User: The target is bacteriohemerythrin from Methylococcus capsulatus: MALMTWTAAEFGTNVGFADDQHKTIFDMVNKLHDTAATGNRSEIGKQLDALIDYVVMHFKSEETEMQKKGYADFAAHKAEHDKLVGVCADLQKKFHAGEAEVNQDTTRFVRDWLVNHIPKVDKLYGPCLSA

The starting design is an 80-residue minibinder: SLKKFYKKLAKKFLKLIKKAKKKNKDFEESAFNAAYSLAEKAFKEDNPKKAAIKLNQAMDFYAYALPNGKEEVIDFLKSQ

Backbone model:
Amino acid sequence: MALMTWTAAEFGTNVGFADDQHKTIFDMVNKLHDTAATGNRSEIGKQLDALIDYVVMHFKSEETEMQKKGYADFAAHKAEHDKLVGVCADLQKKFHAGEAEVNQDTTRFVRDWLVNHIPKVDKLYGPCLSA
Amino acid sequence: SLKKFYKKLAKKFLKLIKKAKKKNKDFEESAFNAAYSLAEKAFKEDNPKKAAIKLNQAMDFYAYALPNGKEEVIDFLKSQ
Repeated sequence: MALMTWTAAEFGTNVGFADDQHKTIFDMVNKLHDTAATGNRSEIGKQLDALIDYVVMHFKSEETEMQKKGYADFAAHKAEHDKLVGVCADLQKKFHAGEAEVNQDTTRFVRDWLVNHIPKVDKLYGPCLSA
Repeated sequence: SLKKFYKKLAKKFLKLIKKAKKKNKDFEESAFNAAYSLAEKAFKEDNPKKAAIKLNQAMDFYAYALPNGKEEVIDFLKSQ
């Protein structure tokens, strides 16, 4: 059973690129979740780096489109993105320094963040960005 | 012993987390849950280096989850 399953009913934003990128993030989190259970630090590190890079690119894509379309709540939305990016960057730095581990608690944190953010925050930009 | 030190520290931090849950209605729940889970695992961890890593990560998640979480972690550590 996958940690995360994308469904249009729960996660659809009506914004095609965002839905596609969300699906990719779910796949990356699912893969990292399974790999974290193995304790293979080399593979965990590769997947952590790839996930963080993709999330940063994804947030930039959303923020660019929000700015382009004049989305009213852009600043508040970006603030949520910036807070997560800071946590991810700090985790990434500490992991490679041997000062943190990436385990299944880490991937459950990311899952819970996404499950709340996408339906409650991302969906709000749908009318504006899909116009 | 170092093992005993980290078990005691983890137990004290778990009490802080439980009190924070009762006092606060505005916390980032996913990070709060991660903090609690990691602190529990630190308490059960027999290897002191691994316990310290788990506990430090628990503190990082706590700091993220609460408005004044960073200051509370600093104050907690100073009181030890």

Where do they meet?

Reply: Binder helices 2 and 3 cover a hydrophobic patch around the target's Val87 and Phe109. It is bordered by the target's charged Lys83, Asp90, Lys94, Asp105 and Asp112, and by a loop carrying Ala100 and Glu101. All structures and shifts in binding here are predictions, not measurements. Each design is compared with the parent, the best so far, and replaces it only by scoring above it.

User: What does Asp60→His do in binder helix 3?

Reply: Asp60 forms a salt bridge with target Lys94, close to the like-charged Asp90. With histidine, predicted affinity decreases sharply. No reliable pose emerges, which suggests that the bridge matters more than any repulsion relieved.

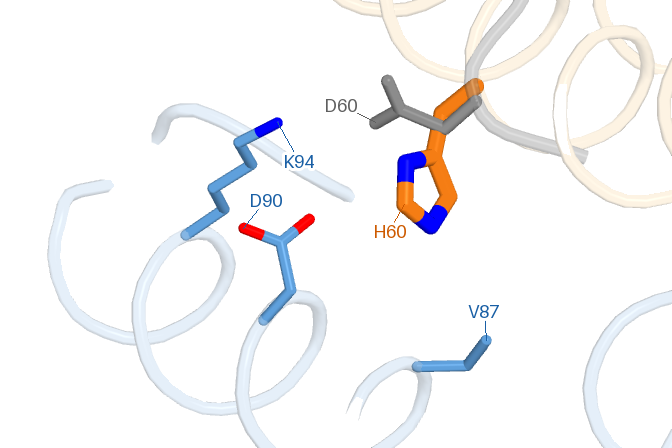
Asp60→His near target Val87, Asp90 and Lys94, with the old side chain gray, the new one orange and target residues blue. Each close-up shows one of several predicted models, with close polar atoms joined by dashes; the text counts only contacts that most of the models share.

User: And Lys41→Arg in helix 2?

Reply: Lys41 pairs with target Asp105, near target Arg108. The change is predicted to be harmless, though it is not kept. Arginine bridges to both Asp105 and Glu101 of the target, but binder Ile53 loses contact with target Ala100, perhaps offsetting the extra bridge.

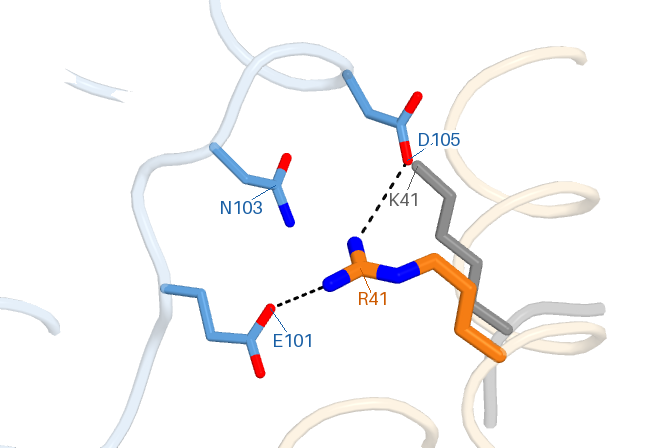
Lys41→Arg beside target Glu101, Asn103 and Asp105.

User: What about Tyr64→Asp in helix 3?

Reply: Tyr64 lies against target Lys83, Val87 and Phe109, and its backbone hydrogen-bonds to Lys83. The design scores far below the parent. Its placement is uncertain, plausibly because a carboxylate is costly to bury against this hydrophobic patch.

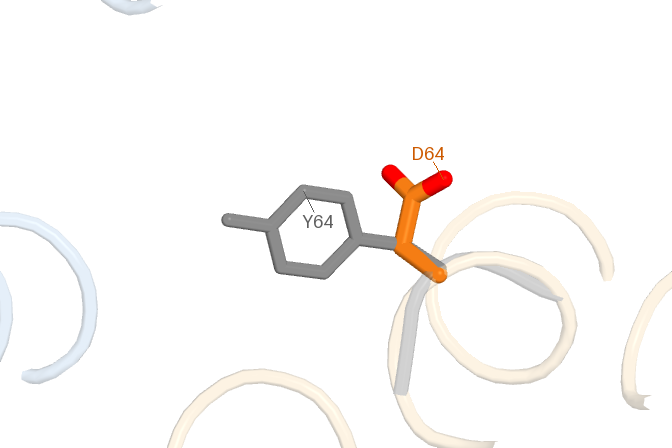
Tyr64→Asp, with the old binder laid onto the new pose and no target residue close enough to draw.

User: Suppose Gln57→Asn and Phe61→Ile come together.

Reply: Both are in helix 3. Gln57 touches target Ala100 and hydrogen-bonds to the Glu101 backbone, while Phe61 meets target Phe109. The pair brings a large predicted loss, with no dependable pose. A shorter amide and a missing ring could each be responsible.

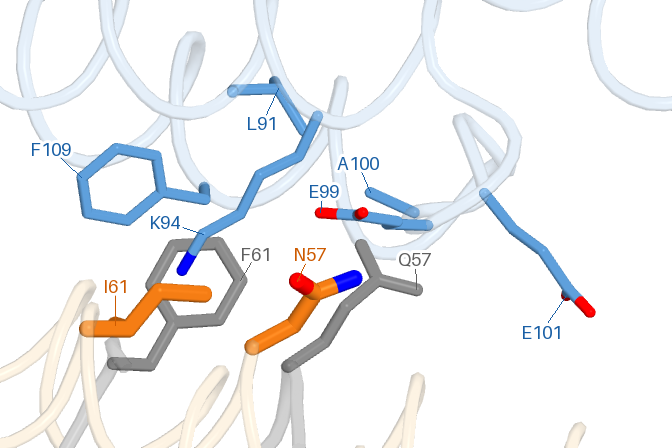
Gln57→Asn and Phe61→Ile among target residues including Ala100, Glu101 and Phe109.

User: How does Gln57→Ile fare alone?

Reply: This replaces the amide that bonds to the target loop, and it is predicted to impair binding severely. The binder finds no convincing position. Isoleucine's side chain cannot hydrogen-bond, so that polar link probably matters.

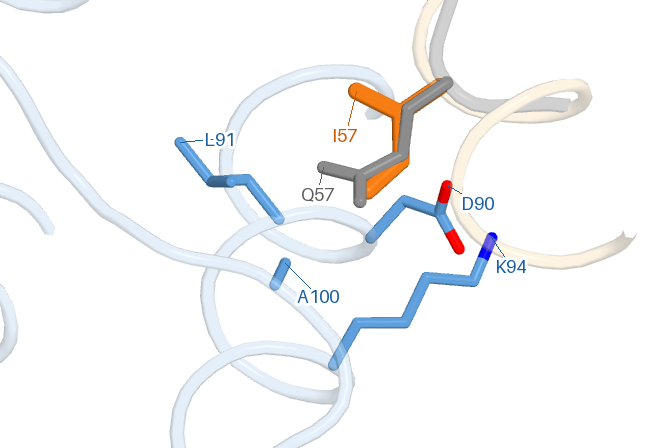
Gln57→Ile near target Asp90, Leu91, Lys94 and Ala100, with the old binder laid onto the new pose.

User: And Phe61→Val alone?

Reply: The ring touching target Phe109 gives way to a small branched side chain. Predicted affinity decreases steeply, and the pose is unreliable. Valine is hydrophobic too, so the position seems to need phenylalanine's reach or flat face.

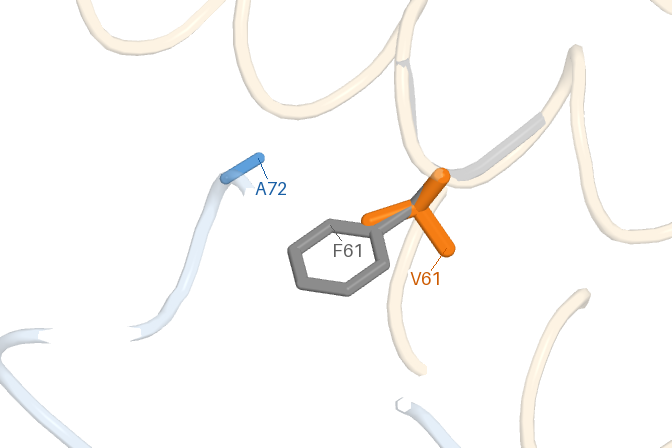
Phe61→Val with target Ala72, the old binder overlaid on the new pose.

User: What happens with Ala34→Leu in helix 2?

Reply: Ala34 only grazes target Phe109. The change is predicted to improve binding and enters the parent. Leucine reaches target Asp105 and Phe109, and binder Phe61 now meets target Val87, so the larger side chain probably fills spare room.

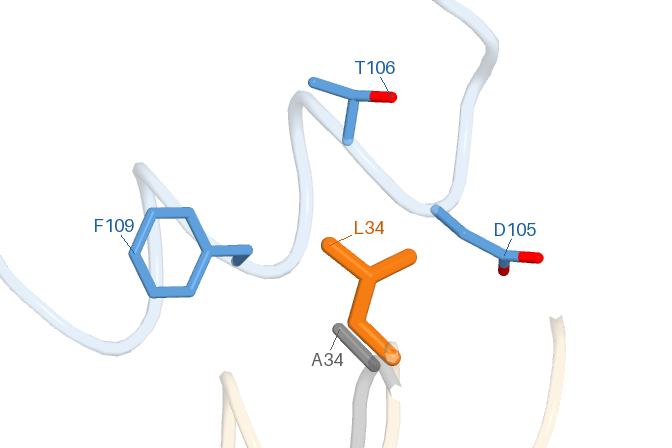
Ala34→Leu beside target Asp105, Thr106 and Phe109.

User: What does Tyr64→Ser do on that parent?

Reply: Tyr64 still covers target Lys83, Val87 and Phe109. There is a slight predicted gain, and serine is kept. It makes just a backbone hydrogen bond to Lys83, so the contacts do not readily explain the gain. The ring appears dispensable here, hinting that aspartate's problem is its charge.

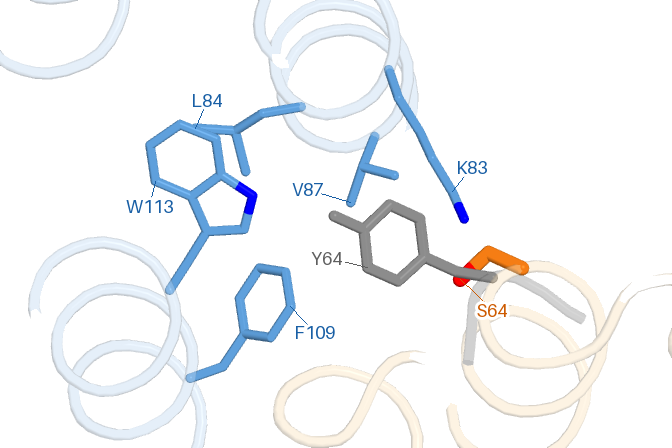
Tyr64→Ser with target Lys83, Leu84, Val87, Phe109 and Trp113.

User: How about Ser64→Phe with Pro67→Lys?

Reply: Ser64 has that backbone bond to target Lys83, while Pro67, in a loop, has no lasting target contact. The design scores level with the parent, and neither change stays. Phe64 rests against target Lys83 and Val87, and Lys67 remains free. Either the added packing is worth little or the changes cancel.

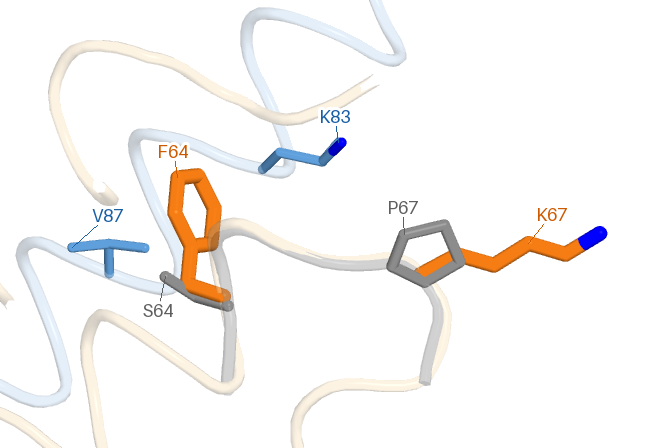
Ser64→Phe and Pro67→Lys, shown with target Lys83 and Val87.

User: And Lys49→Glu in helix 3?

Reply: Lys49 makes no consistent contact with the target. Predicted affinity is essentially unchanged, so the parent stands. Glutamate is equally unengaged, which is probably why reversing the charge is tolerated.

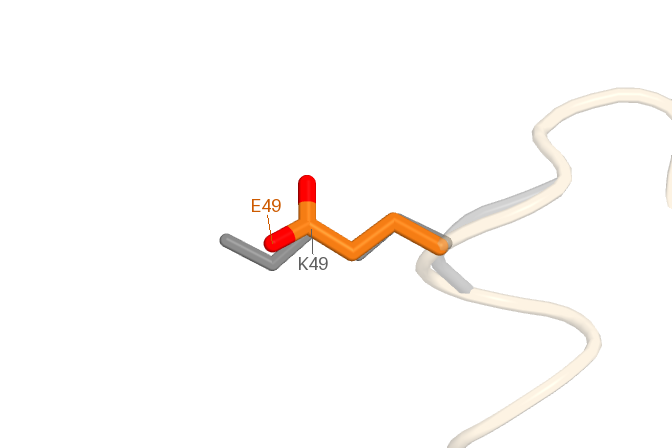
Lys49→Glu, with no target residue near enough to show.

User: What of Ser37→Asp with Asp60→Ser?

Reply: Ser37, in helix 2, touches and hydrogen-bonds to target Asp105, and Asp60 bridges to target Lys94. Together the changes are predicted to be very harmful, leaving no trustworthy pose. Setting an acid against Asp105 and removing the bridge are both plausible causes.

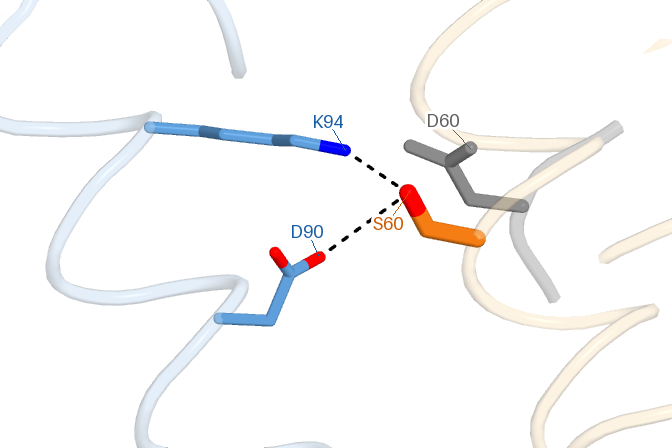
Asp60→Ser near target Asp90 and Lys94.

User: What about Ala31→Gly with Ser64→Phe?

Reply: Ala31, in helix 2, sits against target Phe109, and Ser64 bonds to target Lys83. Predicted affinity increases, and both changes carry forward. Gly31 only brushes Phe109, while Phe64 keeps the backbone bond and spreads over target Lys83, Leu84, Val87 and Phe109. Binder Ser30 gains target Trp113 and binder Ile53 gains target Glu99, though Gln57 loses some packing. Glycine may let the surfaces settle together, but this pair alone cannot assign credit.

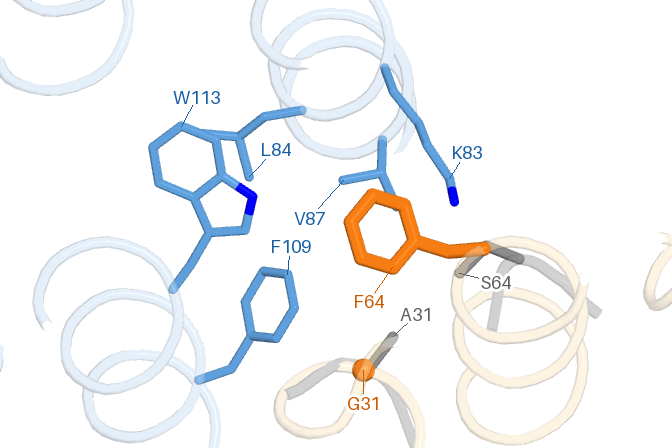
Ala31→Gly and Ser64→Phe with target Lys83, Leu84, Val87, Phe109 and Trp113.

User: How does Ile53→Trp fare in helix 3?

Reply: Ile53 leans on Glu99 and Ala100 in the target loop. The result is a large predicted loss. Tryptophan retains only Glu99, while binder Lys54 and Gln57 lose their salt bridge and hydrogen bond to target Glu101. The bulky ring may displace the helix from the loop.

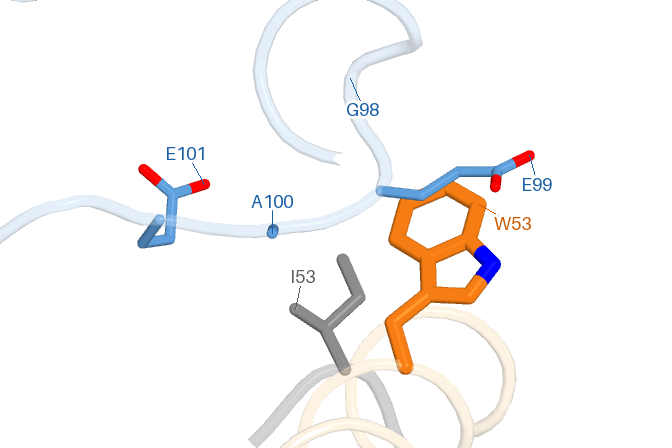
Ile53→Trp beside target Gly98, Glu99, Ala100 and Glu101.

User: And Ile53→Ser?

Reply: Starting from the same loop contacts, this design also scores far below the parent. Serine hydrogen-bonds to the target's Glu99 backbone, but the packing goes, as does binder Lys54's salt bridge. Taken with tryptophan, this suggests a medium-sized hydrophobic side chain fits best.

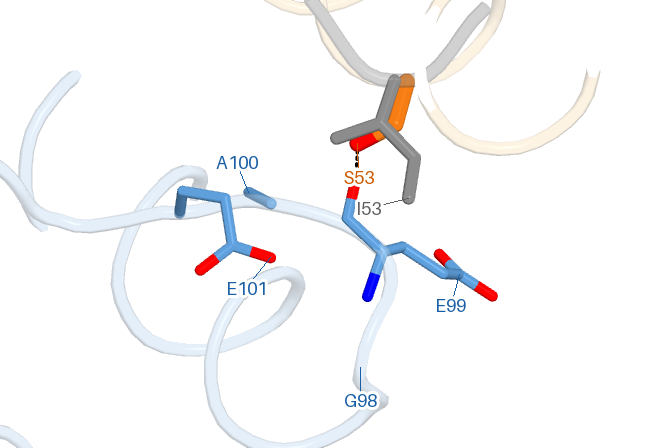
Ile53→Ser beside the target loop from Gly98 to Glu101.

User: What does Gly31→Ala do?

Reply: Gly31 has only glancing contact with target Phe109. Restoring alanine is predicted to impair binding greatly. The methyl group meets Phe109, but binder Ser30, Leu34 and Lys41 lose their links to target Trp113, Phe109 and Asp105, respectively. This isolates glycine as important in this parent, perhaps because it lets helix 2 sit closer.

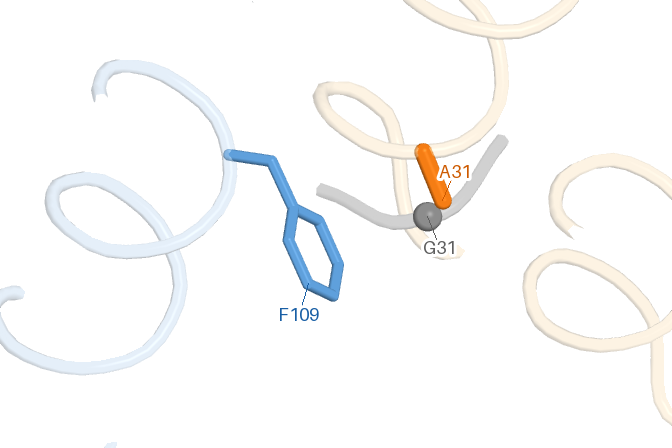
Gly31→Ala next to target Phe109.

User: Suppose Leu34→Ala comes with Lys54→Leu.

Reply: Leu34 touches target Asp105 and Phe109, and Lys54, in helix 3, bridges to target Glu101. The design scores slightly above the parent and replaces it. Ala34 still meets Phe109, and Leu54 skims target Asn103. Binder Asn33 gains a hydrogen bond to target Asp112, while Leu38 and Lys41 settle against target Asp105. Helix 2 may be seated better, though neither change is isolated.

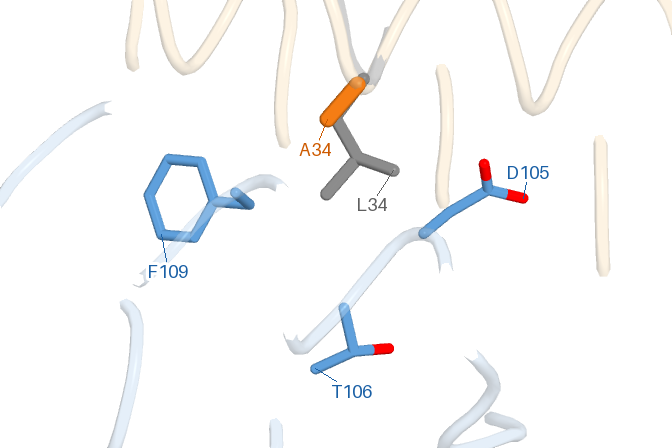
Leu34→Ala with target Asp105, Thr106 and Phe109.

User: What about Gly31→Met with Lys41→Asn?

Reply: Gly31 grazes target Phe109, and Lys41 lies against target Asp105 in a salt bridge. Predicted affinity decreases slightly. Methionine reaches target Lys83, Val87 and Phe109, Asn41 hydrogen-bonds to Asp105, and binder Asn33 loses its bond to target Asp112. New packing may partly offset weaker polar contacts, so size alone does not seem to govern position 31.

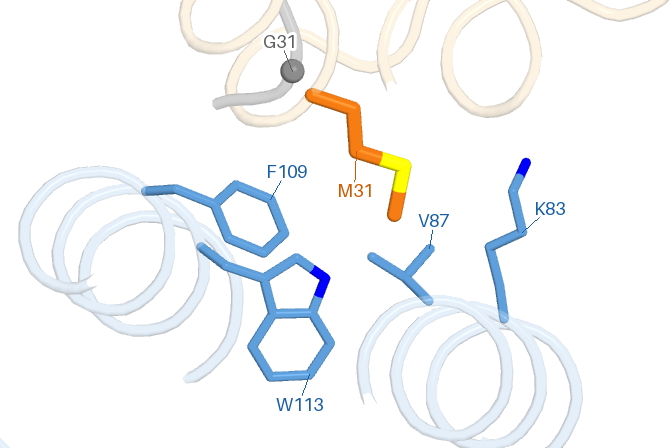
Gly31→Met among target Lys83, Val87, Phe109 and Trp113.

User: And Glu28→Met with Phe61→Lys?

Reply: Glu28, in a binder loop, lightly touches target Lys83 and Trp113, while Phe61 rests on target Phe109. A large predicted loss follows, with no well-defined pose. Putting a charge in place of the ring is the likelier cause, given the valine result, but Met28 may contribute.

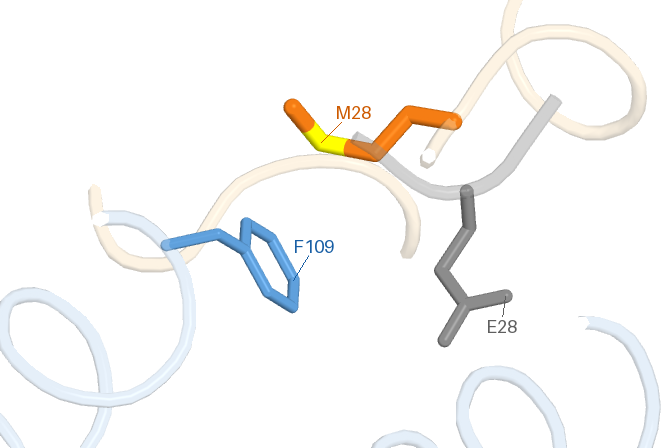
Glu28→Met with target Phe109, the old binder overlaid on the new pose.

User: How do Ser30→Phe and Asn33→Arg fare in helix 2?

Reply: Ser30 nestles against target Phe109, Asp112 and Trp113, and Asn33 hydrogen-bonds to Asp112. The design scores far below the parent. Phe30 adds target Asn116, and Arg33 bridges to Asp112 but approaches the like-charged target Arg111. Binder Phe64 loses target Trp113, and Lys41 loses its packing against target Asp105. Crowding or repulsion may outweigh the new contacts.

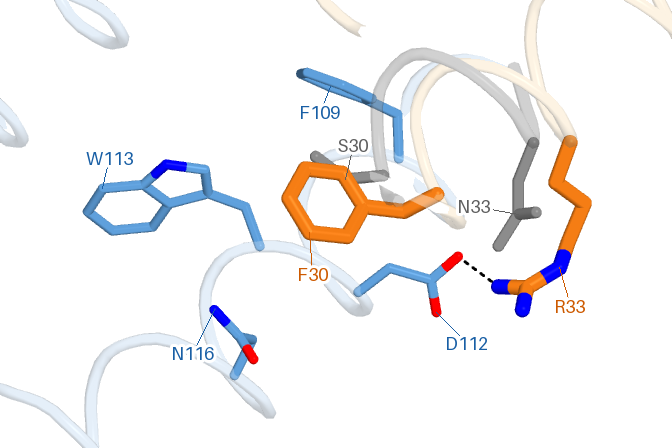
Ser30→Phe and Asn33→Arg with target Phe109, Asp112, Trp113 and Asn116.

User: Which design is best overall?

Reply: It is the parent carrying Ala31→Gly, Lys54→Leu and Tyr64→Phe, with position 34 back at alanine. Its predicted affinity is far above the starting design's, and its interface is modelled with confidence.

Its sequence is: SLKKFYKKLAKKFLKLIKKAKKKNKDFEESGFNAAYSLAEKAFKEDNPKKAAILLNQAMDFYAFALPNGKEEVIDFLKSQ

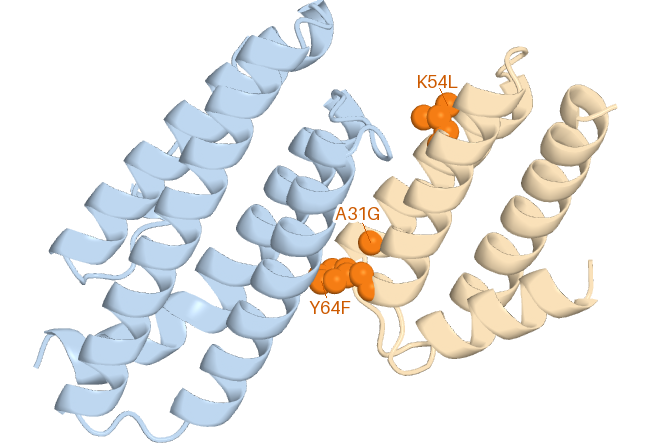
The final complex, with the target pale blue, the binder pale orange and side chains that differ from the start as orange spheres.

User: What does this target want from a binder?

Reply: The predictions favor a close hydrophobic fit around target Phe109, with an aromatic ring at binder position 61 and small residues at 30, 31 and 34. The last two depend on context: Leu34 is predicted to help in an earlier parent, and Gly31 scores far above alanine alongside Phe64, yet a design containing Met31 loses little. Position 64 accepts serine or an aromatic ring, with phenylalanine in the best design.

Around that center, they favor a medium hydrophobic residue at 53 and glutamine at 57 against the target loop, and an acid at 60 facing target Lys94. Ser37 and a positive residue at 41 suit target Asp105, and Asn33 suits target Asp112.

They disfavor aspartate at 64, removing the ring at 61, replacing Gln57 or Asp60, a very large or small polar residue at 53, and bulky residues together at 30 and 33, even when these add contacts.